A nanobody against Planktomarina carboxymethylenebutenolidase

The starting design is a nanobody that rests all three of its binding loops, CDR1 to CDR3, on carboxymethylenebutenolidase from Planktomarina. Every structure and outcome here is a prediction model's reading of the interface, with nothing measured at the bench.

Target sequence: MNITKLTASDGFEFESYLVKPASKPRGAIVVLQEIFGVNSHIRSICKRLVENGYVVIAPAIFDRIQPGFESGYTSEEVARAKSLMQSFKIDTALLDLDAAREHVASSGNVGLVGFCLGGSLSWLAATRLNGFSCASSFYGGMVQQFAAEVARCPVQFHYGVDDASIPAENYEEVQKQNPEAEFYLYENAGHGFNCDQRESYAAKPASIAWTRTLAFLQTNLSKP

Starting nanobody: QVQLVESGGGLVQAGGSLRLSCAASGSIDGIATMGWYRQAPGKERELVAAIDLIFGPTYYADSVKGRFTISRDNAKNTVYLQMNSLKPEDTAVYYCAAKDLDKRLDYWGQGTQVTVSS

Co-folded model of the target and the binder:
Amino acid sequence: MNITKLTASDGFEFESYLVKPASKPRGAIVVLQEIFGVNSHIRSICKRLVENGYVVIAPAIFDRIQPGFESGYTSEEVARAKSLMQSFKIDTALLDLDAAREHVASSGNVGLVGFCLGGSLSWLAATRLNGFSCASSFYGGMVQQFAAEVARCPVQFHYGVDDASIPAENYEEVQKQNPEAEFYLYENAGHGFNCDQRESYAAKPASIAWTRTLAFLQTNLSKP
Amino acid sequence: QVQLVESGGGLVQAGGSLRLSCAASGSIDGIATMGWYRQAPGKERELVAAIDLIFGPTYYADSVKGRFTISRDNAKNTVYLQMNSLKPEDTAVYYCAAKDLDKRLDYWGQGTQVTVSS
């Protein structure tokens, strides 16, 4: 099984999905979930990154709310995930993802890739924690609220033009306050455009964003 | 299948306040955001304020920052726009909008007139 138990710095125990490449790793990546848990989509992202030679770990940051939660994308499942967000705390999620970073740090430089909620947490990890070499943030709706914080590592942003939860006023402010960050805006892409298991999937934007993410990771994780 | 009903518009003197309400009903589980747009005669419809129903962030047009506040009551599936320090430039029809994430559908209310006299 690819499940490991970790302990956050406050003593909380949680599970993580951990996969390793067959060869010597090129570094490590912490993958940050959406509001649906470490589900089949997040696990598929981890497997794609392992195929690129990284050790990959996805902390189950909802274990603090409901251990073992994962879901699909029916209206009922979305409503359930939305209700769990009422108990979500950024500060404890940062403790969990930092424990995940520490767990894989022996494999080289550690990067972040996060989607939706995880996109926002990728930014906050980059501004508030040490030990990350880069962060790739996909459609993070909360980034604008914290856009004035100063990143401690290179950051890359991916947004869809048609994202119903992230209006232009949101991502334009992110770009304005962070002009040195890589910033990508995709036509014909909405929220969750990288998830090939949802109606929101946009194959062309997703392919382009993935290529840019891999290049960004290679550049920033390969330094001595 | 989402119905939005606005209320609270009217006539007010400059410097005054109004509170708009938008009650949502129907198939609202997939709605990611709700907000307010306005359209003055001869102008394009513009975003005034929005709230993310999943994560809670709020967004405001620069022209209303510090004067308008969007809020929600989850139990009533209602969003509010508190409009303070009103100016004649705020005169417009105000529309409530809701946006579905996955289907990329926008739902609109009928609009409520706000008129700010000098």
């Amino acid at each position: 099984m690819n499940i490991t138990k970790l302990t956050a710095s406050d003593g909380f125990e949680f599970e993580s999905y951990l996969v390793k490449p067959a060869s010597k790793p090129r570094g490590a990546i912490v993958v940050l979930q959406e509001i649906f848990g470490v589900n089949s989509h997040i696990r598929s992202i981890c497997k794609r990154l392992v195929e690129n030679g990284y050790v990959v770990i996805a902390p189950a940051i909802f274990d603090r709310i409901q251990p073992g939660f994962e879901s699909g994308y029916t209206s009922e499942e979305v409503a359930r995930a939305k209700s769990l967000m009422q108990s979500f705390k950024i500060d404890t999620a940062l403790l969990d993802l930092d424990a995940a970073r520490e767990h894989v740090a022996s494999s080289g430089n550690v990067g972040l890739v996060g989607f939706c909620l995880g996109g926002s947490l990728s930014w906050l990890a980059a501004t508030r924690l040490n030990g990350f070499s880069c962060a790739s943030s996909f459609y993070g709706g909360m980034v604008q609220q914290f856009a004035a914080e100063v990143a401690r590592c290179p950051v890359q942003f991916h947004y869809g033009v048609d994202d119903a939860s992230i209006p232009a006023e949101n991502y334009e402010e992110v770009q304005k306050q962070n002009p040195e960050a890589e910033f990508y805006l995709y036509e014909n892409a909405g929220h969750g455009f990288n998830c090939d298991q949802r109606e929101s999937y946009a194959a062309k934007p997703a392919s382009i964003a993935w290529t840019r993410t891999l290049a960004f990771l290679q550049t920033n994780l390969s330094k001595p | 299948q989402v119905q939005l009903v606005e209320s609270g518009g009217g006539l007010v003197q400059a410097g005054g306040s109004l509170r708009l309400s938008c009650a949502a009903s129907g198939s609202i589980d997939g709605i990611a955001t709700m907000g307010w747009y306005r359209q003055a005669p001869g102008k394009e419809r513009e975003l005034v304020a929005a709230i993310d129903l999943i994560f809670g962030p709020t967004y405001y047009a620069d022209s209303v920052k510090g004067r308008f506040t969007i809020s929600r009551d989850n139990a009533k599936n209602t969003v509010y726009l508190q409009m303070n320090s009103l100016k004649p430039e705020d005169t417009a029809v105000y529309y409530c909008a809701a946006k579905d994430l996955d289907k990329r559908l926008d739902y609109w209310g009928q609009g409520t007139q706000v008129t700010v006299s000098s």

Numbering runs sequentially along each chain, not by an antibody scheme. In CDR1, Asp29 and Ile31 hydrogen-bond through their backbones to target Lys82. CDR2 sets Phe55 among the target's Ile35, Met85, Cys116, Leu117 and Met142, and Tyr59 against its Pro167 and Asn170. In CDR3, Leu101 lies on target His191, while Asp102 and Arg104 form salt bridges with target Arg198 and Asp162, respectively. This nanobody is the first working design, and all swaps are in the binder.

1. With Asp102→Leu and Lys103→Arg, predicted affinity falls sharply. Leucine cannot keep the salt bridge to target Arg198, whereas Lys103 only grazes target Glu199. The lost charge pair may contribute, but the mutant cannot be placed reliably, and this pair does not separate the two effects.

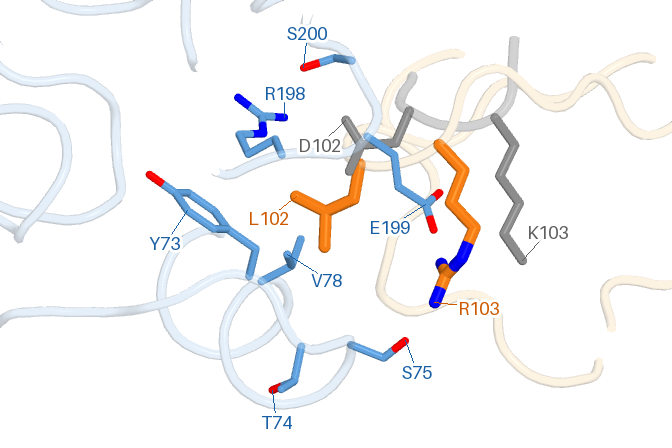
Asp102→Leu and Lys103→Arg near target Tyr73, Arg198 and Glu199, with old side chains gray, new ones orange and target residues blue. Only one of the repeated predictions is pictured each time, with dashes for its possible hydrogen bonds; some don't hold up in repeat predictions, and the text doesn't count them.

2. The mutant carrying Tyr59→Met and Leu101→Glu ranks far worse. Methionine lacks the hydroxyl with which tyrosine can bond to target Asn170 and the Ser165 backbone, and glutamate puts a charge where leucine meets target His191. Either could be costly, but there is no dependable structure to inspect.

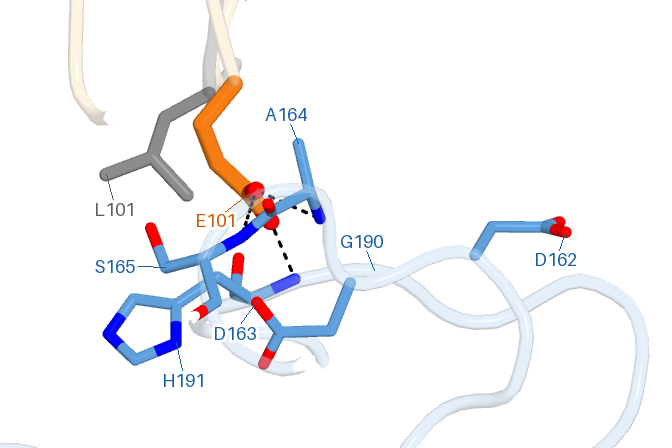
Leu101→Glu beside target Ala164, Ser165 and His191.

3. Tyr59→Gln with Lys103→Asn comes out far behind in the prediction. The binder's position is again uncertain. Glutamine can form hydrogen bonds, but it may be a poor substitute for a ring lying against target Pro167. The swap at 103 could also share the blame.

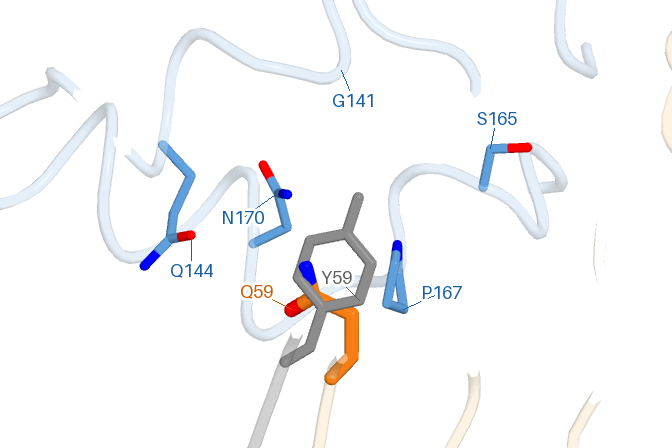
Tyr59→Gln with target Ser165, Pro167 and Asn170.

4. For Asp102→Leu alone, predicted affinity is lower. Leucine touches target Tyr73, Val78 and Arg198, but in this setting that apparently does not repay the missing salt bridge. Binder Thr33 and Ile54 also lose touch with target Ser165 and Ile35, although Arg104 gains a hydrogen bond to the backbone of target Asn188. The drop is smaller than in mutant 1, suggesting that Lys103→Arg adds harm there.

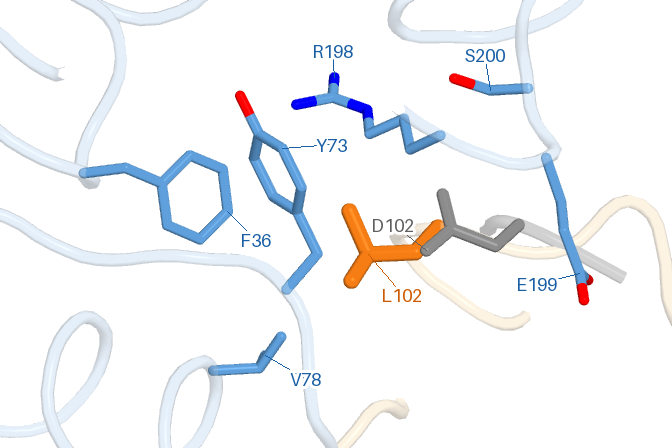
Asp102→Leu among target Phe36, Tyr73, Val78 and Arg198.

5. Gly30→Ser leaves predicted affinity about level. Glycine has no lasting contact, and serine merely brushes target Ser75 and Val78, while binder Thr33 slips off target Ser165. The starting nanobody remains the working design.

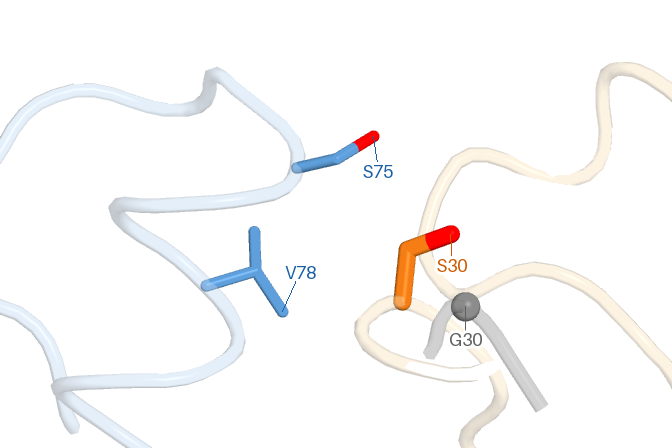
Gly30→Ser next to target Ser75 and Val78.

6. When Gly30→Ser is paired with Asp100→Tyr, predicted affinity rises. Ser30 now settles against Ser75, Val78 and Ala79 on a target helix, while binder Asp29, Thr33 and Ile54 give up some packing. Since the serine alone makes little difference, the swap at 100 appears to matter, by itself or in partnership. Neither residue at 100 steadily touches the target, so direct contacts do not explain how. Both swaps enter the working design.

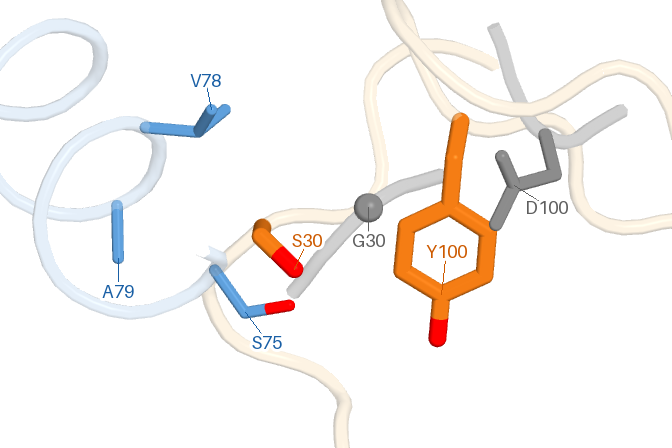
Gly30→Ser and Asp100→Tyr, shown with target Ser75, Val78 and Ala79.

7. Pro57→Val plus Lys103→Arg makes the nanobody less likely to bind, by the model. Position 57 moves its contact from target Gln145 to Met142. Arg103 forms a salt bridge with target Glu199, where lysine only skims target Ser75, and binder Ser30 loses target Ala79. These contacts do not readily explain the decline: a new salt bridge is no guarantee of a gain. The pair is dropped.

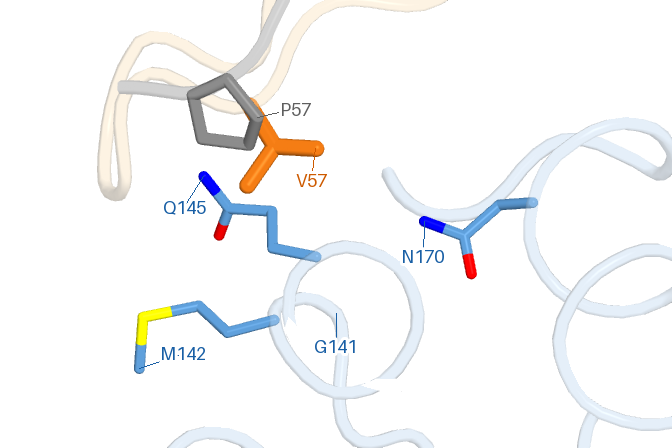
Pro57→Val near target Met142 and Gln145.

8. Pro57→Val with Tyr59→Val comes out ahead in the prediction. Val57 reaches target Met142 as well as Gln145. Val59 gives up tyrosine's hydrogen bond to target Asn170 but fits against Pro167, Glu169 and Asn170. Binder Thr33 gains a hydrogen bond to the backbone of target Ala164, and Ile54 recovers target Ile35, though Ser30 loses some helix contact. Compact nonpolar side chains may let CDR2 seat better. Both valines are kept.

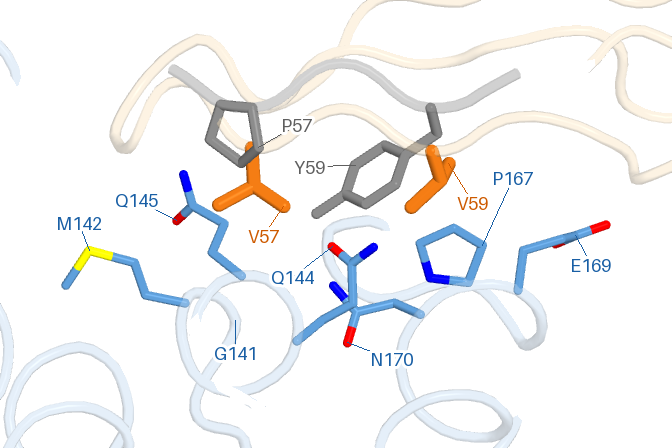
Pro57→Val and Tyr59→Val facing target Met142, Gln145, Pro167, Glu169 and Asn170.

9. Phe55→His and Arg104→Tyr together rank far worse, and no trustworthy placement emerges. Arg104 has no steady partner in the working design, whereas Phe55 fills the largely hydrophobic pocket around target Ile35, Leu117 and Met142. The smaller, more polar histidine is therefore the likelier cause, though it is not tested alone.

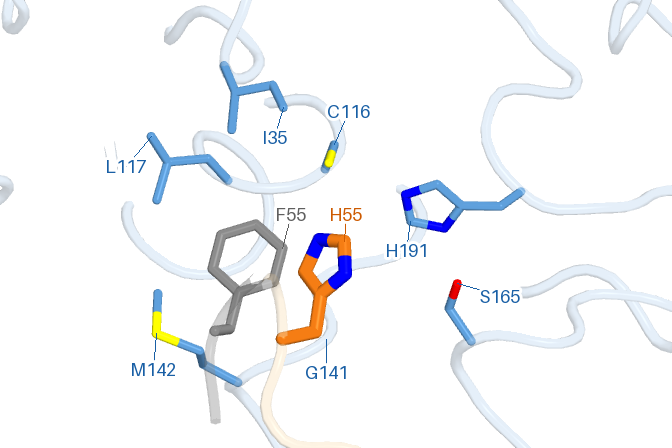
Phe55→His amid target Ile35, Cys116, Leu117 and Met142.

10. After Ile31→His and Thr33→Tyr, predicted affinity is much lower. The original residues hydrogen-bond to target Lys82 and Ala164, respectively. Two rings might crowd CDR1 out of position, but the model cannot settle on how this mutant sits.

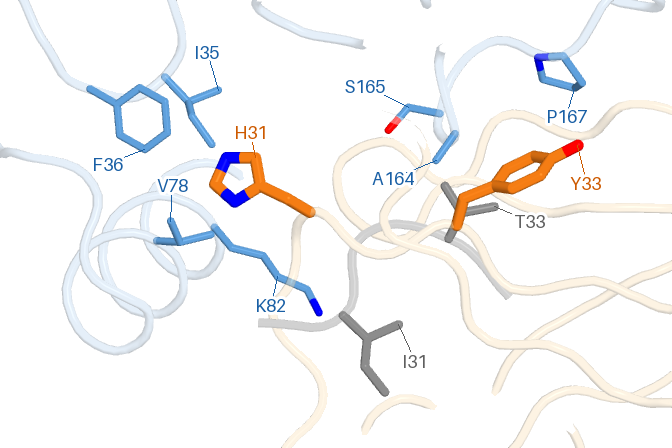
Ile31→His and Thr33→Tyr, overlaid on the earlier design's pose, with target Phe36, Lys82, Ala164 and Ser165.

11. Combining Val59→Lys with Arg104→His makes binding far less likely, by the model. Lysine might seem a natural partner for target Glu169, but its long, charged chain may sacrifice valine's fit against target Pro167. Without a reliable structure, or either swap alone, that remains a guess.

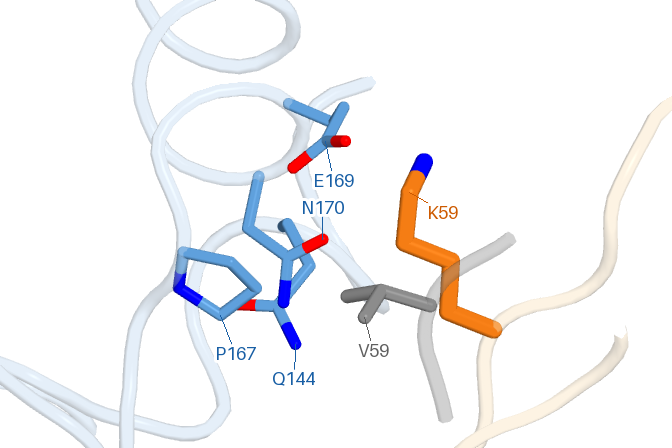
Val59→Lys beside target Pro167, Glu169 and Asn170.

12. With the single swap Val59→Tyr, predicted affinity falls. Tyrosine restores hydrogen bonds to target Ser165 and Asn170, and CDR1 regains some packing, but position 59 loses target Glu169. This comparison isolates valine as the better choice alongside Val57, perhaps because fit matters more here than hydrogen bonding. Val59 stays.

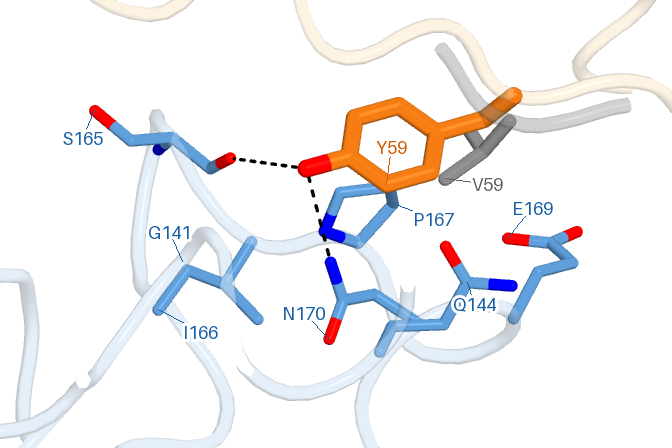
Val59→Tyr with target Ser165, Pro167, Glu169 and Asn170.

13. Asp29→Tyr with Leu101→Gln finishes far behind in the prediction. Tyr29 keeps the backbone bond to target Lys82 and adds contact with Ala79. Gln101 stays on target His191 and bonds to Ser165. Elsewhere, binder Ser30 leaves target Val78, and binder Ala32 replaces Lys99 against target Ala164. The contacts hardly account for so large a drop, though partly burying a polar glutamine could carry a cost.

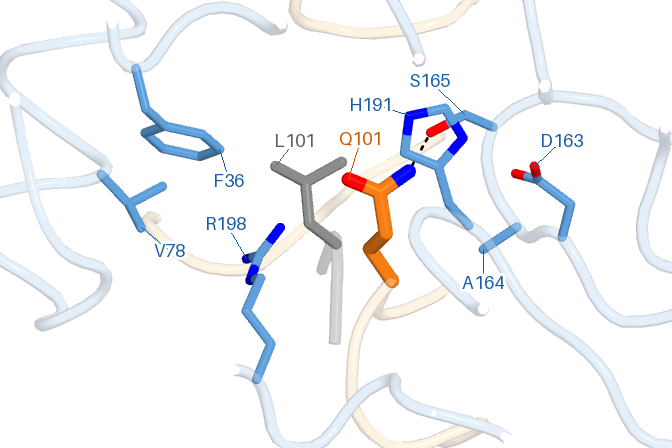
Leu101→Gln near target Ala164, Ser165 and His191.

14. Asp102→Leu, made in the current working design, raises predicted affinity. By now Asp102 has no salt bridge and sits near the like charge of target Glu199. Leucine removes that likely repulsion and nestles against target Phe36, Tyr73, Val78 and Arg198, although binder Thr33 loses its bond to target Ala164. The contrast with mutant 4 probably reflects how little the aspartate now has to offer. The swap is kept.

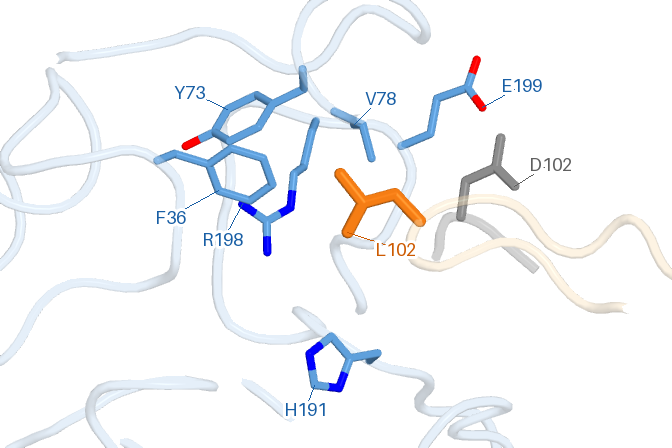
Asp102→Leu among target Phe36, Tyr73, Val78, Arg198 and Glu199.

Mutant 14 is the best design overall, carrying Gly30→Ser, Pro57→Val, Tyr59→Val, Asp100→Tyr and Asp102→Leu. It ranks far better than the start, and its interface is predicted with moderate confidence.

Final nanobody: QVQLVESGGGLVQAGGSLRLSCAASGSIDSIATMGWYRQAPGKERELVAAIDLIFGVTVYADSVKGRFTISRDNAKNTVYLQMNSLKPEDTAVYYCAAKYLLKRLDYWGQGTQVTVSS

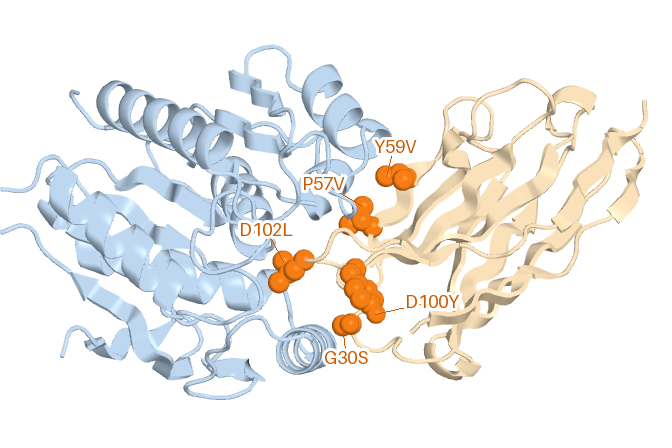
The whole final complex, with the target pale blue, the binder pale orange and side chains that differ from the start as orange spheres.

Against this target, the predictions favor mostly nonpolar packing. Binder Phe55 occupies the hydrophobic pocket, with Ile54 alongside. Compact valines at 57 and 59 cover target Met142, Gln145 and the patch around Pro167, which framework Leu47 also touches. Leucines at 101 and 102 meet target His191 and the Phe36–Tyr73 surface, though Leu102 is favored only in the later design, where it has no salt bridge to break. CDR1 supplies backbone hydrogen bonds to target Lys82 and a small serine at 30, favored together with Tyr100.

The predictions argue against more polar residues at binder positions 55 and 101, rings at 31 and 33, long flexible chains at 59 and arginine at 103. Each of these warnings comes from paired swaps, so the blame on any single residue is provisional.